# Mutating a minibinder against a PqqD family chaperone

Our target was the HPr-rel-A system PqqD family peptide chaperone from a Gammaproteobacteria bacterium.

Target sequence: MAGTDLWRANLPGFFHWAVWDDEEEEVFYHQGSGETLLLNPLGAFILKIIGSAEISTEKLVQLAANHFKLPIDQALIDCIEMSLRTFAQKGLIQTHARDYPEFQAG

Starting binder: SKALRAKAEKALESLAELAKKGKVTEESINEAGKVLFEFKDGAELEELLKNSKAVKEIAEELEKQGNPADLRQFKATLRFHVKMAQ

In silico complex, binder last:
């Protein structure tokens, strides 16, 4: 009930990626909006996962920590949440907003 | 095609005019990129961009105005579309 929102991509078939062997940043392009983003490795990791599957913030943090060999601490969580908010603000992803919970006494 | 090249040159010239006025935005760069997305021949697009007076003007104005974020986005947009048109 009080659960973690799931993130999903808006029109993931419109997601396009370019990477070059000599660069760590990746370029993302959304075919519908024309949005072009330069993404560092963490940002690209997040968006690619959401583009292929619905996932919670908690699971994203776990996957990112494992992939980048980082501790799960507040700094990582804040970075990931900020990236998610940015992508959502640009219309690339959305969450199933937690349904308004039934009124709970106590 | 010749029509697509003309469309792209016009889009880039329009962006160059915005750059001269200090009015480049993320949206204006993205709009030019939509035209570049129509190319299917990366060598053709790359040659067009390399020879474009408008591309040079946009980059020079963005650099002169101290706008490195827009300059990086503009360059990334061009490089992306050349690669995708292959």
């Amino acid at each position: 009930m009080a659960g973690t929102d799931l993130w999903r991509a808006n029109l993931p078939g419109f997601f396009h990626w370019a990477v070059w062997d000599d660069e760590e940043e990746e370029v993302f392009y959304h075919q519908g909006s024309g949005e072009t983003l330069l993404l560092n490795p963490l940002g690209a990791f997040i968006l690619k996962i959401i583009g292929s599957a619905e996932i919670s913030t908690e699971k994203l943090v776990q996957l990112a920590a494992n992939h980048f060999k980082l501790p799960i601490d507040q700094a990582l969580i804040d970075c990931i949440e900020m990236s998610l908010r940015t992508f959502a603000q640009k219309g690339l992803i959305q969450t199933h907003a937690r349904d308004y919970p039934e009124f709970q006494a106590g | 095609s010749k029509a697509l090249r003309a469309k792209a040159e016009k889009a880039l010239e329009s962006l160059a005019e915005l750059a001269k006025k200090g009015k480049v935005t993320e949206e204006s760069i993205n709009e030019a990129g939509k035209v570049l997305f129509e190319f299917k021949d990366g060598a053709e697009l790359e040659e067009l961009l390399k020879n474009s007076k408008a591309v040079k003007e946009i980059a020079e104005e963005l650099e002169k105005q101290g706008n490195p974020a827009d300059l990086r986005q503009f360059k990334a947009t061009l490089r992306f579309h050349v690669k995708m048109a292959q």

Every structure here was computed, and every verdict on binding came from those models rather than from measurement.

## R5K/T77H

We began with R5K/T77H, which was predicted to impair binding. The binder's Thr77 had only grazed the target's Thr36, whereas histidine packed and hydrogen-bonded there, and binder Gln73 gained a bond to the Thr36 backbone. However, binder Ala76 lost touch with target Leu38, so the larger ring may have shifted the helix. Position 5 made no lasting contact, and the starting design remained the incumbent.

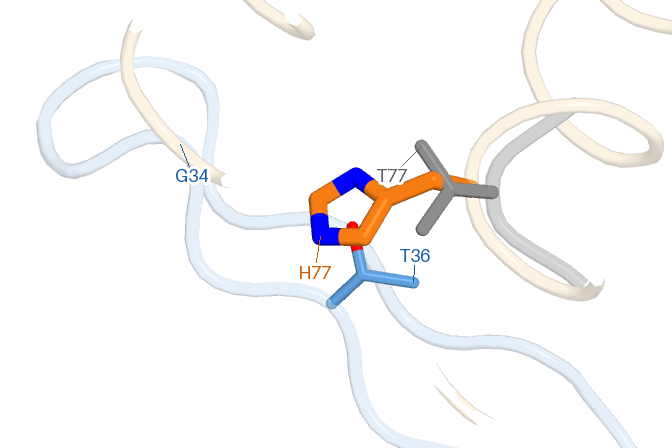
T77H near target Gly34 and Thr36, with the old side chain in gray, the new in orange and target residues in blue. These views use one predicted model apiece and draw its polar contacts as dashes; the text counts only contacts that most of the models share.

## L45I/R79F

L45I/R79F was predicted to bind far worse, with no reliable placement on the target. Binder Leu45 lay outside the interface, but Arg79 had rested against target Trp20 and formed a salt bridge with Glu23. Phenylalanine cannot pair with a carboxylate, a plausible cause of the loss.

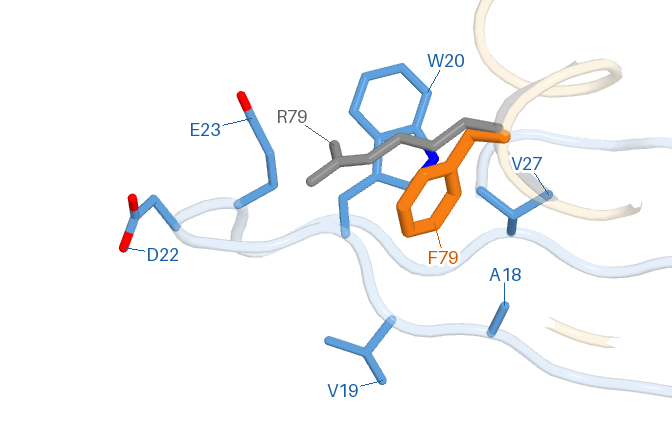
R79F beside target Trp20, Glu23 and Val27.

## R79T/K83R

R79T/K83R also came out far behind in the prediction, and its docking was uncertain. Threonine is short and uncharged, a poor stand-in for arginine at target Glu23. Binder position 83 stayed positive, though a broad guanidinium may not have fitted where lysine lay against target Ala18 and Trp20.

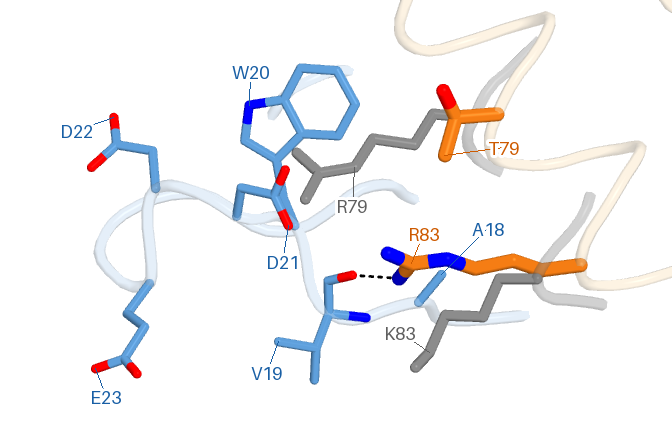
R79T/K83R beside target Ala18, Trp20 and Glu23.

## N30W/H81Y

N30W/H81Y was predicted to be strongly deleterious. Binder Asn30 had sat against target Gly34 and Glu35, and binder His81 against Tyr29. Both replacements were larger, which suggested crowding, but there was no dependable model to show it.

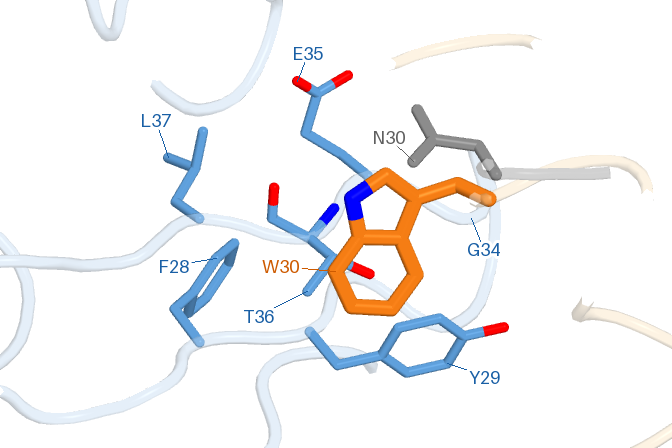
N30W, overlaid on the earlier pose, near target Gly34, Glu35 and Thr36.

## F37I/R79A

With F37I/R79A, predicted binding was severely impaired and the complex could not be modelled with confidence. The binder's Phe37 had covered target His16, Tyr29 and Gln31, a patch that branched isoleucine might fill less well than a flat ring. Alanine also removed the charge facing Glu23, so either mutation could have been responsible.

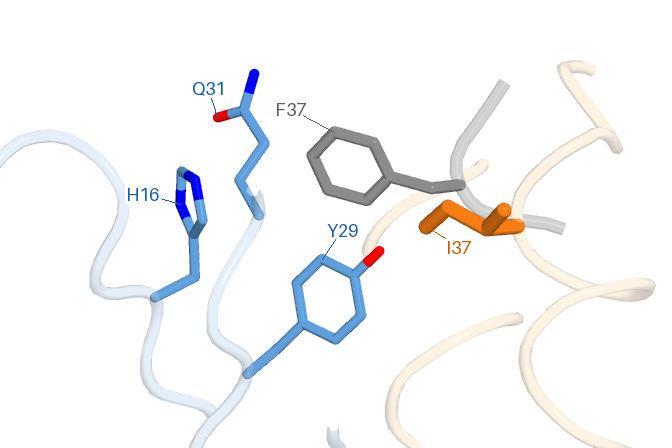
F37I beside target His16, Tyr29 and Gln31.

## R79K/H81Q

R79K/H81Q looked conservative, yet it was predicted to bind much worse and found no convincing orientation. Lysine kept the charge but lacked arginine's flat tip, which suits tryptophans such as target Trp20. Glutamine gave up the ring that had met target Tyr29. Shape may have mattered at either site.

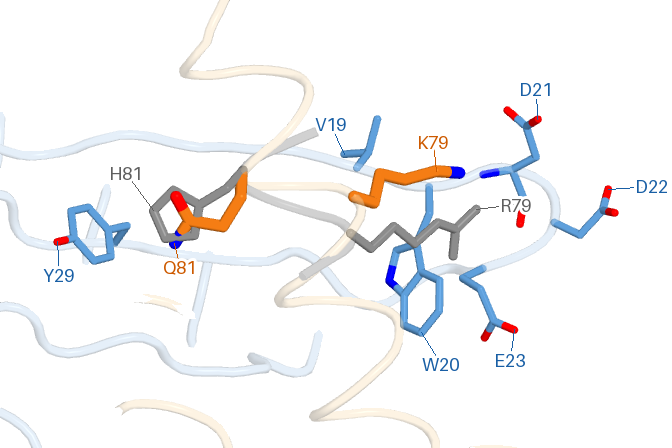
R79K/H81Q beside target Trp20, Glu23 and Tyr29.

## F80Y/K83M

The prediction put F80Y/K83M far behind, without a trustworthy complex. Binder Phe80 had nestled among the target's strand residues His16, Ala18, Val27 and Tyr29, where an added hydroxyl might have lacked room or a partner. Methionine meanwhile removed the binder's charge near target Trp20.

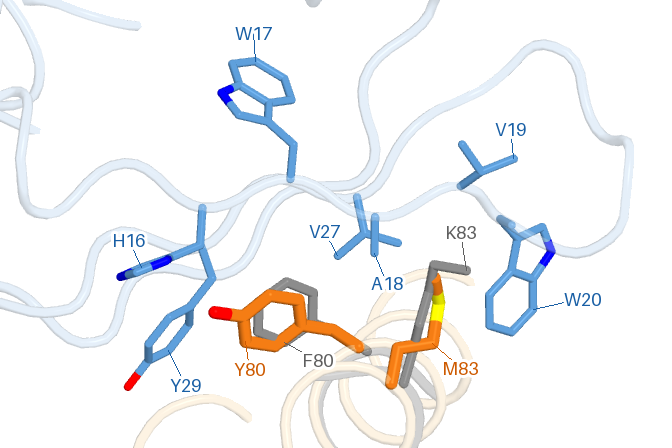
F80Y/K83M among target His16, Ala18, Trp20, Val27 and Tyr29.

## K34D/F37I

K34D/F37I was predicted to impair binding sharply, leaving the pose unresolved. Binder Lys34 had lain along target Ser33 and Gly34, and aspartate both shortened it and reversed its charge. Since the Phe37 ring went too, we could not judge the aspartate alone.

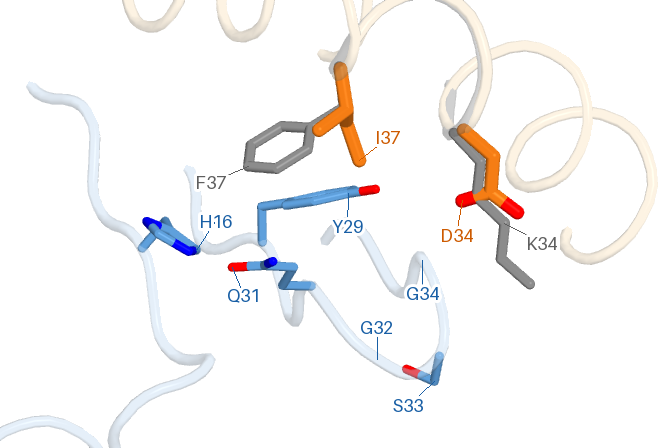
K34D/F37I, overlaid on the earlier pose, near target His16, Tyr29, Gln31, Ser33 and Gly34.

## Q73N/H81M

Q73N/H81M was predicted to be highly deleterious, again without a credible docking. Binder Gln73 had merely brushed target Thr36, so its contacts offered little explanation. Methionine removed the imidazole beside target Tyr29, adding to the suspicion that histidine suited this spot.

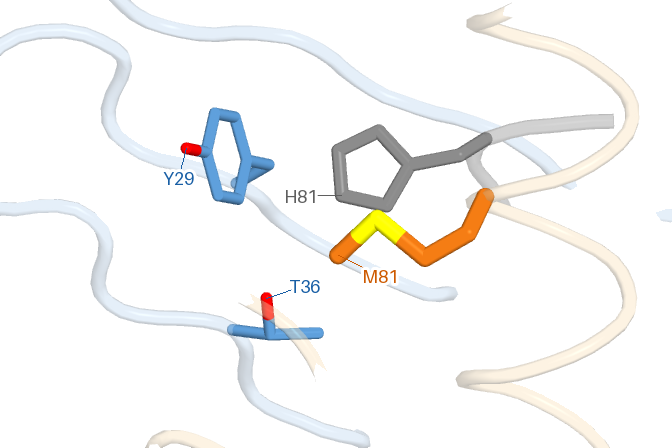
H81M near target Tyr29 and Thr36.

## A59I/M84I

A59I/M84I was predicted to improve binding, and it became the incumbent. Binder position 59 had no persistent target contact before or after. Met84 had skimmed target Trp17 and Ala18, and isoleucine skimmed only Trp17, but binder Phe80 now reached Trp17 as well. The helix may have settled more snugly, though neither mutation could be credited alone.

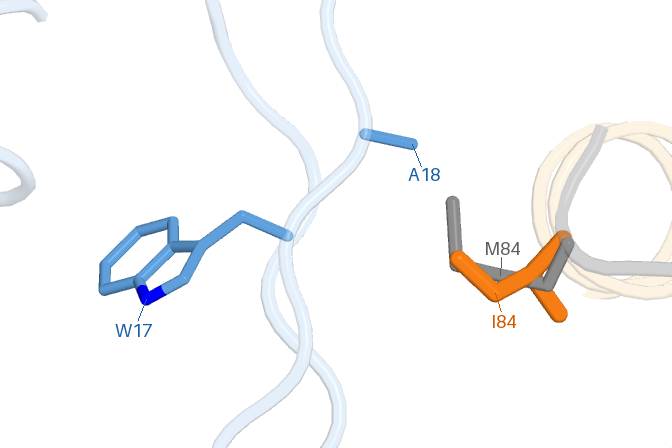
M84I near target Trp17 and Ala18.

## N30A/K34R

Against that incumbent, N30A/K34R came out behind in the prediction. Binder Asn30 was by then hydrogen-bonding to target Glu35 and the Thr36 backbone; alanine, with no polar side chain, kept only the contact with Gly34. Binder Arg34 traded lysine's packing for a bond to the target's Ser33 backbone, and Phe80 lost Trp17. The new bond apparently did not repay those losses.

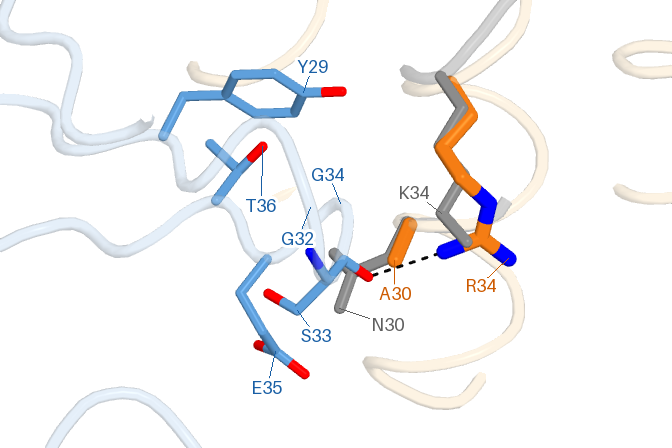
N30A/K34R along target Ser33, Gly34, Glu35 and Thr36.

## F37H/F80L

F37H/F80L was predicted to bind worse. In the binder, His37 kept phenylalanine's partners, while Leu80 held target Ala18, Val27 and Tyr29 and picked up Phe28, but let go of His16 and Trp17. Binder Ala76 and Ile84 gained contacts with Val27 and His16, respectively. Even so, the smaller side chains probably covered this surface less well.

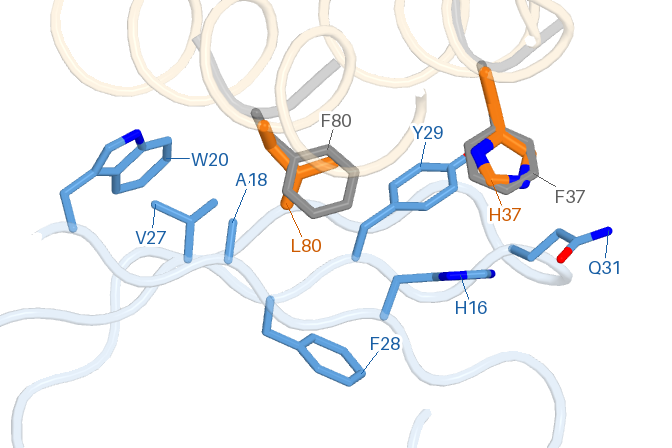
F37H/F80L among target His16, Ala18, Val27, Phe28, Tyr29 and Gln31.

## Q73K/Q86N

Q73K/Q86N was predicted to be beneficial, and both mutations were carried forward. Where glutamine had scarcely met target Thr36, the binder's Lys73 hydrogen-bonded to that residue's backbone and formed a salt bridge with Glu35. A positive charge made sense there, since the binder's own Glu26 lay close to that same carboxylate. Position 86 stayed clear of the target, making lysine the likelier contributor, although it was never tested alone.

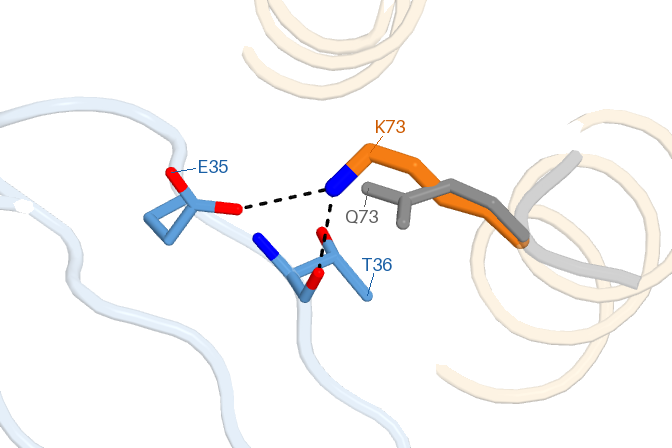
Q73K beside target Glu35 and Thr36.

## T77H/R79K

T77H/R79K fell far behind the new incumbent in the prediction. Binder Lys79 preserved the contacts with target Trp20 and Glu23, and His77 packed against Tyr29 and Thr36, hydrogen-bonding to the latter. Binder Asn30, however, lost its bond to the Thr36 backbone. As before, histidine's gains coincided with a loss elsewhere, but the contacts did not fully explain so large a drop.

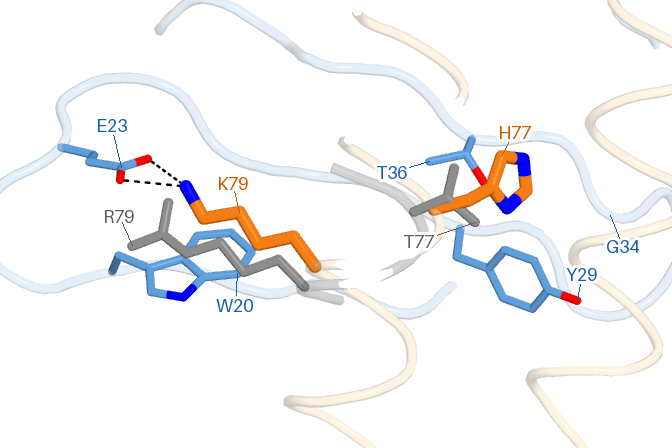
T77H/R79K beside target Trp20, Glu23, Tyr29 and Thr36.

## E26M/K83I

For E26M/K83I, the predicted binding was much worse and the placement doubtful. Methionine removed binder Glu26's likely repulsion with target Glu35, but also its salt bridge with target Lys90. Isoleucine lacked the reach and charge of binder Lys83 beside Ala18 and Trp20. Either loss might have outweighed any relief.

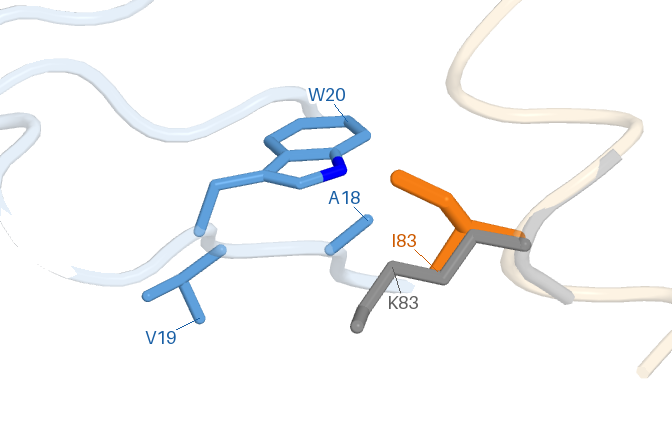
K83I, overlaid on the earlier pose, near target Ala18, Val19 and Trp20.

## F37R/K73M

F37R/K73M was predicted to impair binding heavily, and no reliable complex emerged. Arginine put a charge where the binder's ring had covered target His16, Tyr29 and Gln31, while methionine could make neither of lysine's polar links to Glu35 and Thr36. Both plausibly contributed.

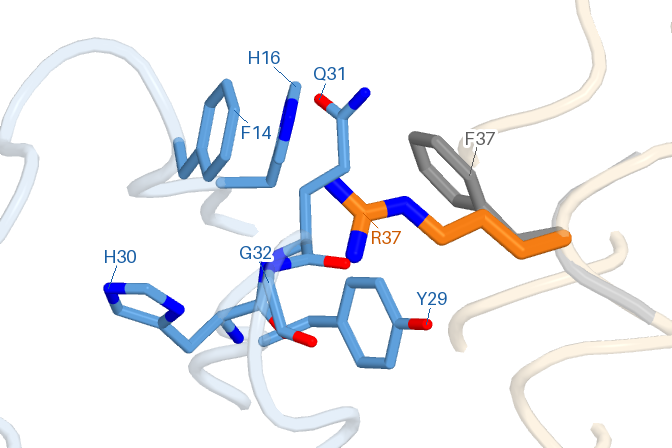
F37R, overlaid on the earlier pose, near target His16, Tyr29 and Gln31.

## What this target wanted

The best design carried A59I/Q73K/M84I/Q86N. It was predicted to bind far better than the start, with a confidently modelled interface.

Final binder: SKALRAKAEKALESLAELAKKGKVTEESINEAGKVLFEFKDGAELEELLKNSKAVKEIIEELEKQGNPADLRKFKATLRFHVKIAN

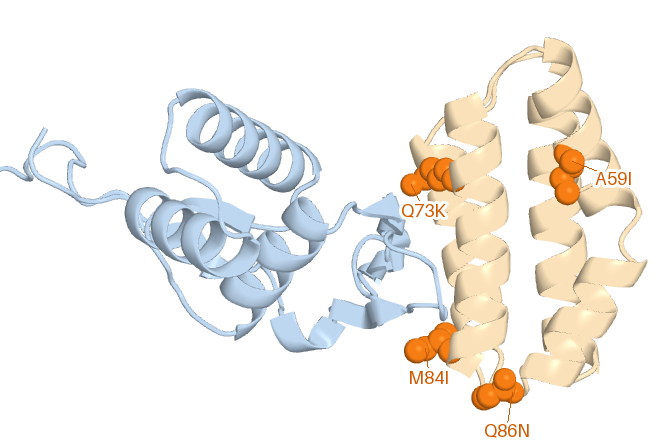
The final complex, with the target in pale blue, the binder in pale orange and the mutated side chains as orange spheres.

The predictions favored phenylalanines at binder positions 37 and 80, covering the target's surface around His16 and Tyr29, with His81 alongside. At the target's Trp20 and Glu23, they favored Arg79, with Lys83 against Ala18 and Trp20. Along the target's Ser33 to Thr36, they favored Lys34 for packing, Asn30 for hydrogen bonds and Lys73 to pair with Glu35, while binder Glu26 answered target Lys90.

They disfavored variants that replaced those rings, removed those charges, resized Asn30 or put histidine at binder position 77. Because mutations came in pairs, each preference remained an inference, but neither a conserved charge nor an extra hydrogen bond guaranteed better predicted binding.